The target is an HTH lacI-type domain-containing protein from Glaesserella parasuis, possibly a single domain of it, with the sequence: MLNGKSGVSLDKIEKVQRAIEKLVYQRNMQAAQLKRGVSNKIAIILPNIIDVKYSSLYENLNANFQQDNFIFELYLTYNQEEKEQEIIKRIKEENYLFVIVDSCLTTAKEYGNVLDKCLFIEKF

The starting design is a 66-residue minibinder of two helices: DESEEEAEERLRMRARLAFLFALFEFKVQRFLDAEERGDPEAEELLEELEKLAREIEELFEEMKRQ

This is the structural model for those sequences.
Amino acid sequence: MLNGKSGVSLDKIEKVQRAIEKLVYQRNMQAAQLKRGVSNKIAIILPNIIDVKYSSLYENLNANFQQDNFIFELYLTYNQEEKEQEIIKRIKEENYLFVIVDSCLTTAKEYGNVLDKCLFIEKF
Amino acid sequence: DESEEEAEERLRMRARLAFLFALFEFKVQRFLDAEERGDPEAEELLEELEKLAREIEELFEEMKRQ
Repeated sequence: MLNGKSGVSLDKIEKVQRAIEKLVYQRNMQAAQLKRGVSNKIAIILPNIIDVKYSSLYENLNANFQQDNFIFELYLTYNQEEKEQEIIKRIKEENYLFVIVDSCLTTAKEYGNVLDKCLFIEKF
Repeated sequence: DESEEEAEERLRMRARLAFLFALFEFKVQRFLDAEERGDPEAEELLEELEKLAREIEELFEEMKRQ
């Protein structure tokens, strides 16, 4: 298992982390410019924000988008499919640039015509 | 001058890059926790992190060509 290979695993992780740090540094050199008629709203759909994994993810998203003038709108499903289905209806009526989602559905088909705007955290 | 469609695509790529960075940081923490516990999930997370790093590099290079 990876624990028995911690030296190799840590080396790979460190290399990837350094690549990310370089890209973050380069990204900060030029912030995104918003244009009229283009949405800057991002929908974020999570089960909850009490669980530290979701609250940590939300903070990481916020920090990484901070320089680009995006507006986050958070929706909470509490792992209820009916709740997520209601949120999907709302998202289809609004003009979001992106939809970041940890879905509790078994298929992404309900997203329909907004599917190409969706970034799924764990599945699909 | 950049069209609305071109501006939207550029903005989508920047947003996707920021998402991939956030997801990478999130999975690094999960990997470290799994490694500490000896959880076999650590191997899957490492593979996902390597794929994410490649996606990030590819997207960044594509953005430089804009």

The site centres on a hydrophobic surface formed by target L61, F65, F70, L97, F98, I100 and L119, bordered by the polar N60, N64 and D68. The binder's first helix lies across it, presenting L11, A15, A18, F19 and A22, while its second helix meets a target helix carrying K12, V16, I20 and L23. All structures and effects on binding described here are computed from models of the complex, not measured. Each mutant is built from and compared with the best design so far, called the template.

The first mutant, A18Y with F21I, comes out ahead in the prediction. Alanine 18 touches only target F65, whereas tyrosine also reaches N64, D68 and F70 and forms a hydrogen bond to D68. Isoleucine 21 gives up most of the phenylalanine's contact with target I20, R27 and N64. The tyrosine, whose ring and hydroxyl suit a partly polar rim, is the likelier contributor, although the two are not separated. Both enter the template.

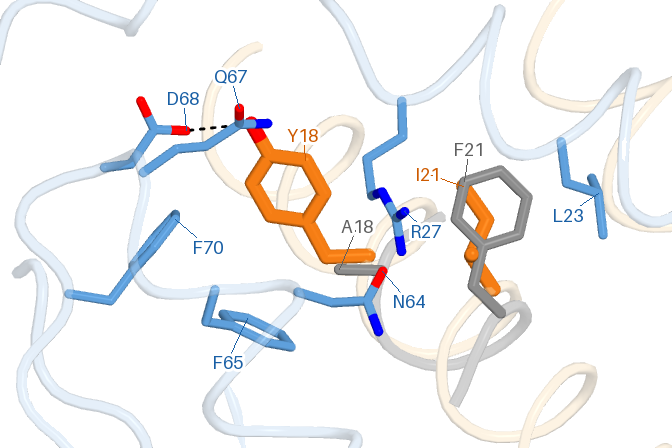
A18Y and F21I near target L23, N64, F65 and D68, with old side chains in gray, new ones in orange and target residues in blue. Each close-up shows one of several predicted models, with close polar atoms joined by dashes; only those that persist from model to model count as bonds in the text.

With E4K, A22L, L46F and L49F, predicted binding is reduced. Leucine 22 meets target N64 and F65 but leaves N60 and L61, where alanine sits, and the binder shifts, perhaps for lack of room. Lysine 4 remains peripheral, and the two phenylalanines on the second helix find only target S9.

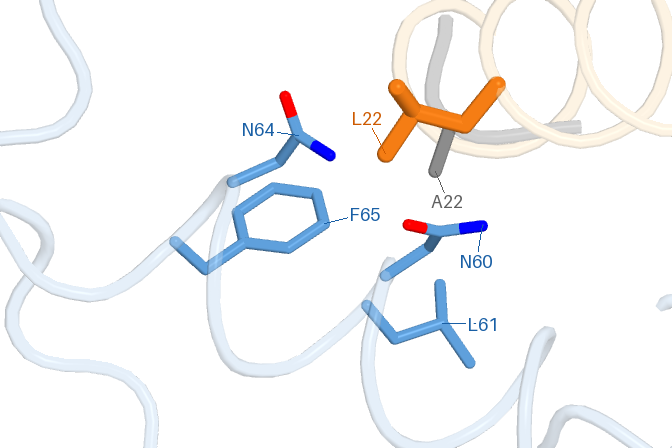
A22L beside target N60, L61, N64 and F65.

Pairing E4K with A34R puts the mutant behind in the prediction. Binder residue 4 only grazes the target loop around R36, and residue 34 has no stable contact before or after. A lysine near that basic loop could be repelled, but the contacts explain neither the altered pose nor the loss well.

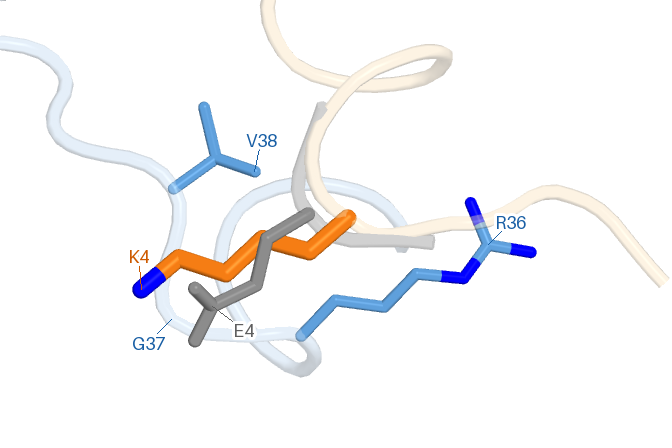
E4K near target R36, G37 and V38, with the old binder superimposed on the new pose.

The substitutions Y18P and E36K reduce predicted binding. Proline retains target N64 and F65 but loses F70 and the hydrogen bond to D68, and the salt bridge from binder R14 to that aspartate also disappears. Lacking a backbone NH, proline may distort the helix as well. Lysine 36 gives up only a faint contact with target K5.

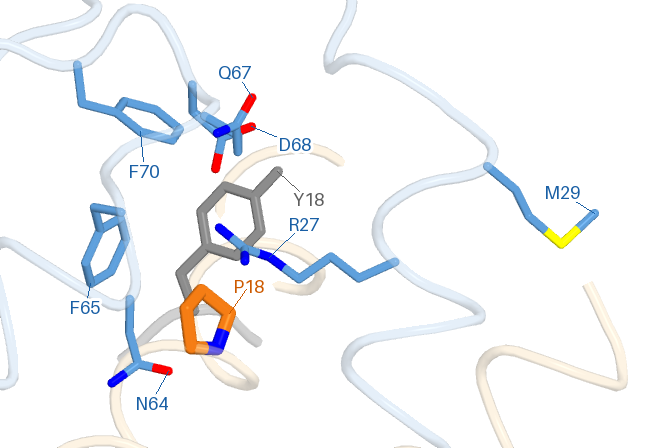
Y18P among target N64, F65, D68 and F70.

A mutant carrying F19D and F24I comes out far behind, with no reliable binding pose predicted. In the template, binder F19 rests against target F65, I100, L119 and I121, and binder F24 against target I20. Burying a carboxylate among such nonpolar groups is costly, which makes the aspartate the more plausible cause.

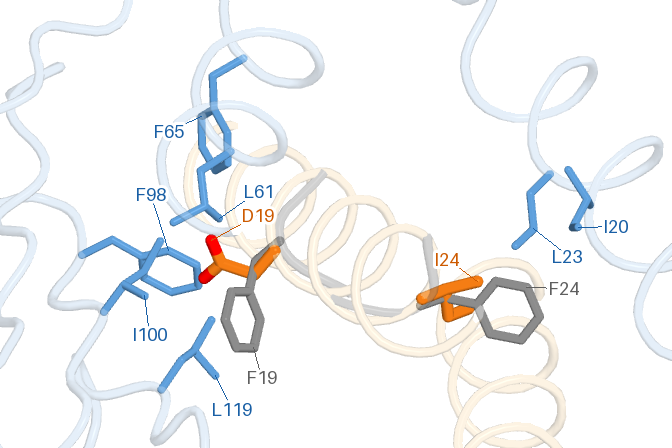
F19D and F24I placed on the template's pose, near target I20, F65, I100 and L119.

Predicted binding falls sharply with A15W and A22I, and the binder can no longer be placed with confidence. Both alanines face the target directly, residue 15 against F65, F70 and F98, and residue 22 against N60, L61 and N64. Bulky replacements probably hold the helix away from the surface.

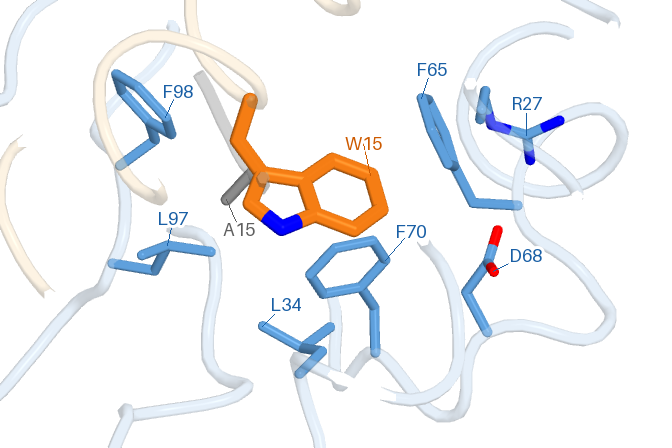
A15W among target F65, F70, L97 and F98.

When A22S is combined with E25Q, predicted binding is improved. Serine keeps the contacts with target N60 and L61 and adds hydrogen bonds to N64 and the backbone of N60. Glutamine 25 bonds to target N64, as glutamate does. A hydroxyl seems small enough to fit here while using the polar groups nearby, though removing the charge at 25 may also matter. Both substitutions are carried forward.

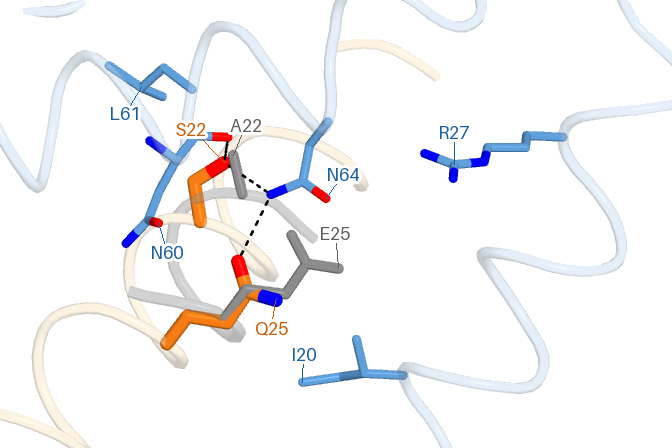
A22S and E25Q beside target N60, L61 and N64.

The combination of E8Q, Y18D, S22L and E50H falls behind in the prediction. Glutamine 8 gains a hydrogen bond to target N95, aspartate 18 a salt bridge to target R27, and histidine 50 a bond to the backbone of target S9. These apparently fail to repay the loss of the tyrosine's broad packing and the serine's hydrogen bonds.

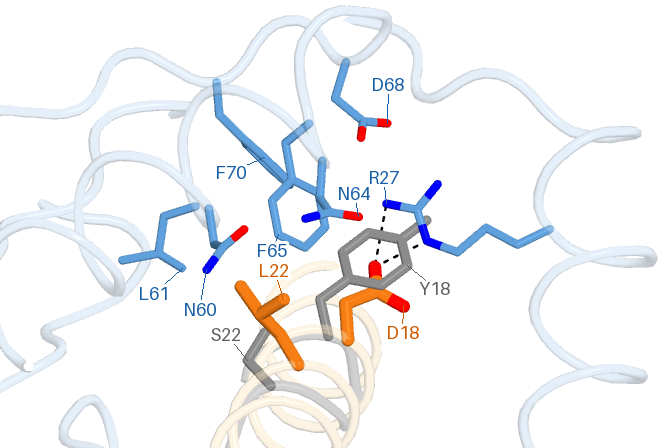
Y18D and S22L near target R27, N60, N64, F65 and D68.

Introducing L11A and F19R greatly reduces predicted binding and leaves no dependable pose. Binder L11 normally lies on target F70 and L97, which a methyl group would cover poorly, while arginine brings a long, charged side chain to target F65, I100 and L119. Either change could disrupt the hydrophobic centre.

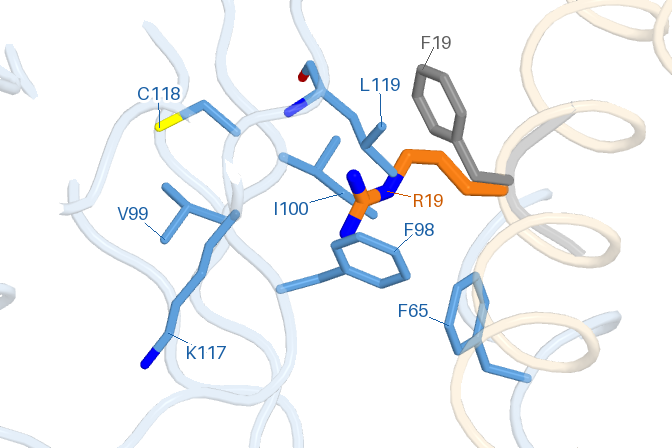
F19R overlaid on the template's pose, near target F65, I100 and L119.

For A7E, R14K, A15T and Y18W, predicted binding is essentially unchanged, and the template stands. Tryptophan keeps target F65 and turns toward target L23, V24 and R27, while threonine 15 fits against target L97 and F98. Lysine 14 loses the salt bridge to target D68, and glutamate 7 only brushes target K35. New packing may offset the lost polar bonds.

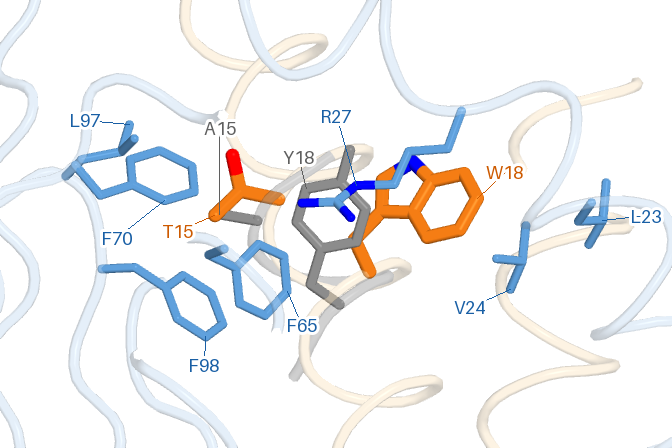
Y18W and A15T with target L23, V24, R27, F65 and F98.

The mutant with E8V, R14H, A15I and F19Q ends far behind in the prediction. With no trustworthy pose, its cause can only be inferred. Isoleucine may crowd target F65, F70 and F98, glutamine puts an amide against target I100 and L119, and histidine is unlikely to reproduce the arginine's salt bridge. Valine replaces a glutamate that rests on target V38.

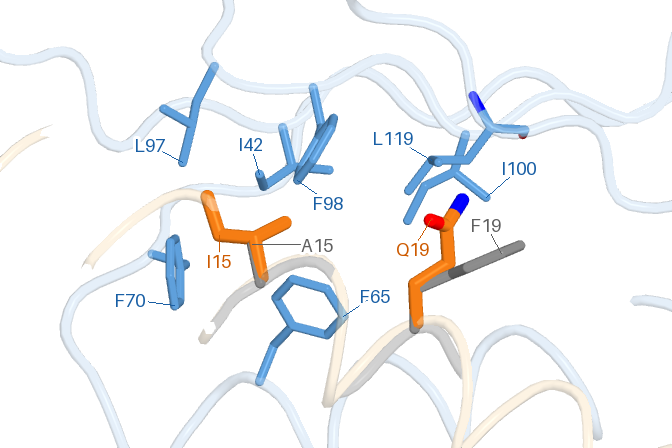
A15I and F19Q set on the template's pose, among target F65, F70, F98 and I100.

Together, R10I and S22P cause a large drop in predicted binding. Proline touches target L61 and F65 but forfeits the hydrogen bonds to N60 and N64, and the binder moves, drawing its L11 off target F70. Since arginine 10 only skims target Q33, a proline in mid-helix is the stronger suspect.

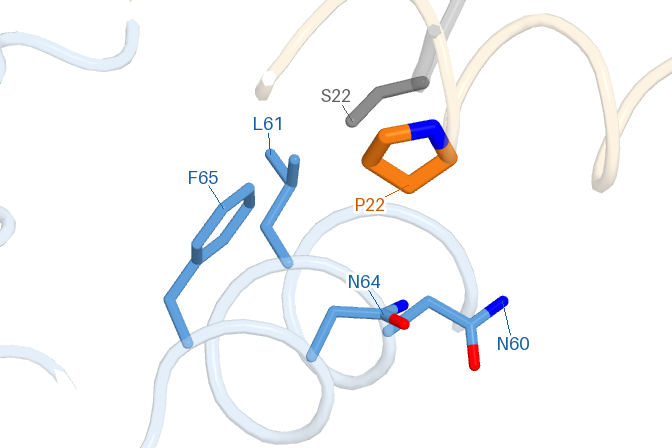
S22P next to target N60, L61, N64 and F65.

With R14P and E50D, the design comes out far behind in the prediction. Arginine 14 ties the first helix to target D68 and the backbone of Q30, whereas proline makes no lasting contact, and binder F19 parts from target F65. Aspartate 50 gains a salt bridge to target K12, apparently too little to offset these losses and any strain in the helix.

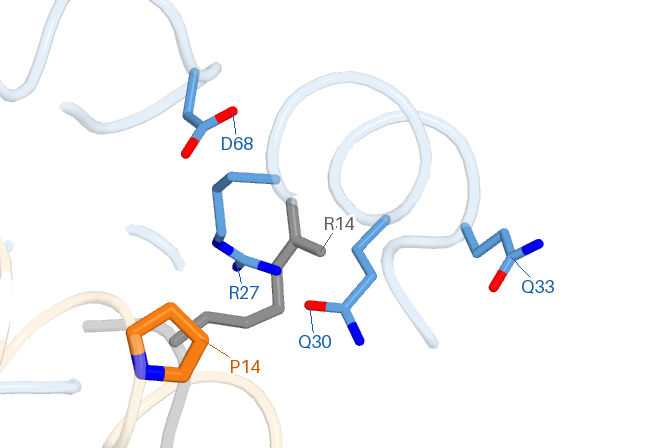
R14P near target R27, Q30, Q33 and D68.

The set F19T, E36A, L46Y and F60I greatly improves predicted binding. Threonine 19 keeps target I100 and L119 and exchanges F65 for L61. On the second helix, tyrosine 46 lies against target K12 and V16 instead of S9, and isoleucine 60 against target Q26 instead of L23. Alanine 36 just reaches target K5. The binder also settles differently, its E4 meeting target G37 and V38 and its R10 bonding to the backbone of target Q33.

Threonine is compact, uncharged and carries a methyl group, which may let it occupy a position where aspartate, arginine and glutamine all accompany large losses. The gain cannot be assigned to one substitution, but it shows that an aromatic ring at 19 is dispensable in this setting. All four pass into the template.

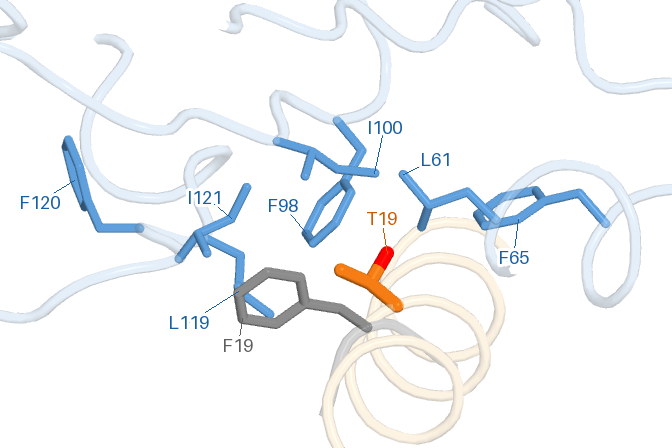
F19T among target L61, F65, I100 and L119.

Y18H with F24L comes out about level in the prediction and is not retained. Histidine preserves the hydrogen bond to target D68 and adds others to R27 and the backbone of N64, so a smaller polar ring seems serviceable. Leucine 24 trades target A19 and L23 for I20, while binder E35 loses its hydrogen bond to target S6.

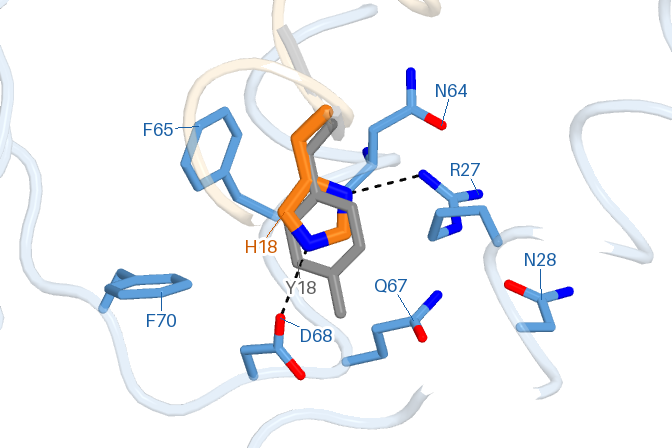
Y18H beside target R27, N64, F65 and D68.

Predicted binding is reduced by R12Y and D39R. Tyrosine removes a positive charge from beside target K117, keeps F98 and bonds to the backbone of D116, but gives up the arginine's bond to the backbone of L97. Arginine 39, in the binder's loop, loses a marginal contact with target S6, and the pose changes. Relieving an apparent repulsion thus need not bring a net gain.

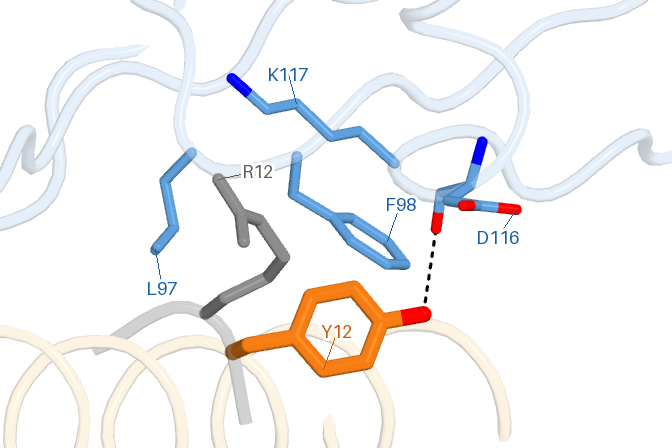
R12Y near target L97, F98, D116 and K117.

The pair L11F and L23A lands far behind in the prediction, without a credible pose. Binder L11 fits among target L34, F70 and L97, and binder L23 covers target L57 and I121. The ring may overfill the first space, the alanine may leave the second empty, or both.

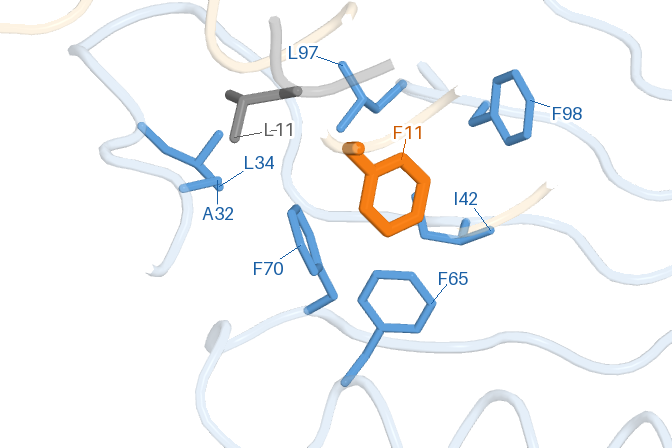
L11F among target L34, F70 and L97.

R12Q and E35M leave predicted binding much as it is, so the template is kept. Glutamine maintains the bond to the backbone of target L97 without placing a charge near K117. Methionine abandons the glutamate's hydrogen bonds to target K5 and S6. The effects may cancel, or these loop contacts may count for little.

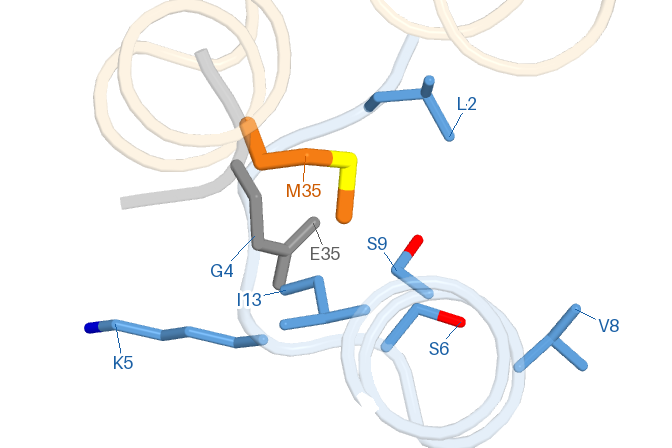
E35M near target G4, K5, S6 and I13.

The best design overall carries A18Y, F19T, F21I, A22S, E25Q, E36A, L46Y and F60I. It comes out far ahead of the start in the prediction, with a confidently modelled interface, and has the sequence: DESEEEAEERLRMRARLYTLISLFQFKVQRFLDAEARGDPEAEELYEELEKLAREIEELIEEMKRQ

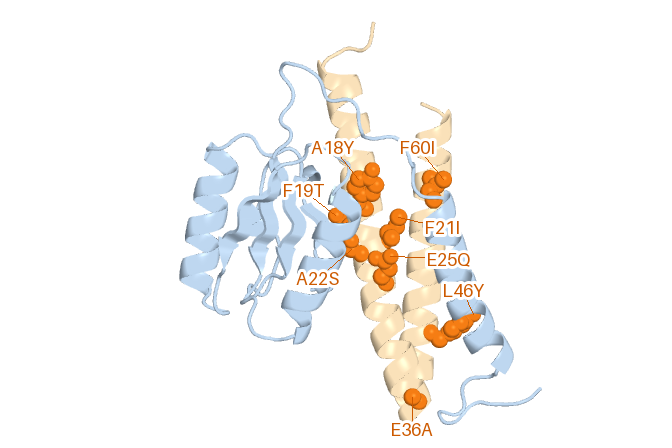
The whole final complex, with the target in pale blue, the binder in pale orange and side chains that differ from the start as orange spheres.

Because every mutant combines substitutions, the preferences of single positions remain inferences. The predictions favor an unbroken first helix lying close to the target's hydrophobic surface, with leucines at binder positions 11 and 23, a small residue at 15, and an uncharged, at least partly nonpolar one at 19, threonine in the best design. At the polar rim they favor arginine at 14 and a ring such as tyrosine or histidine at 18, both engaging target D68, with serine at 22 and glutamine at 25 bonding to target N64. On the second helix, tyrosine 46 against target K12 and V16 belongs to the most favorable combination. They disfavor proline at binder positions 14, 18 and 22, bulky side chains at 15 and 22, a charge or an amide at 19, and resizing the leucine at 11.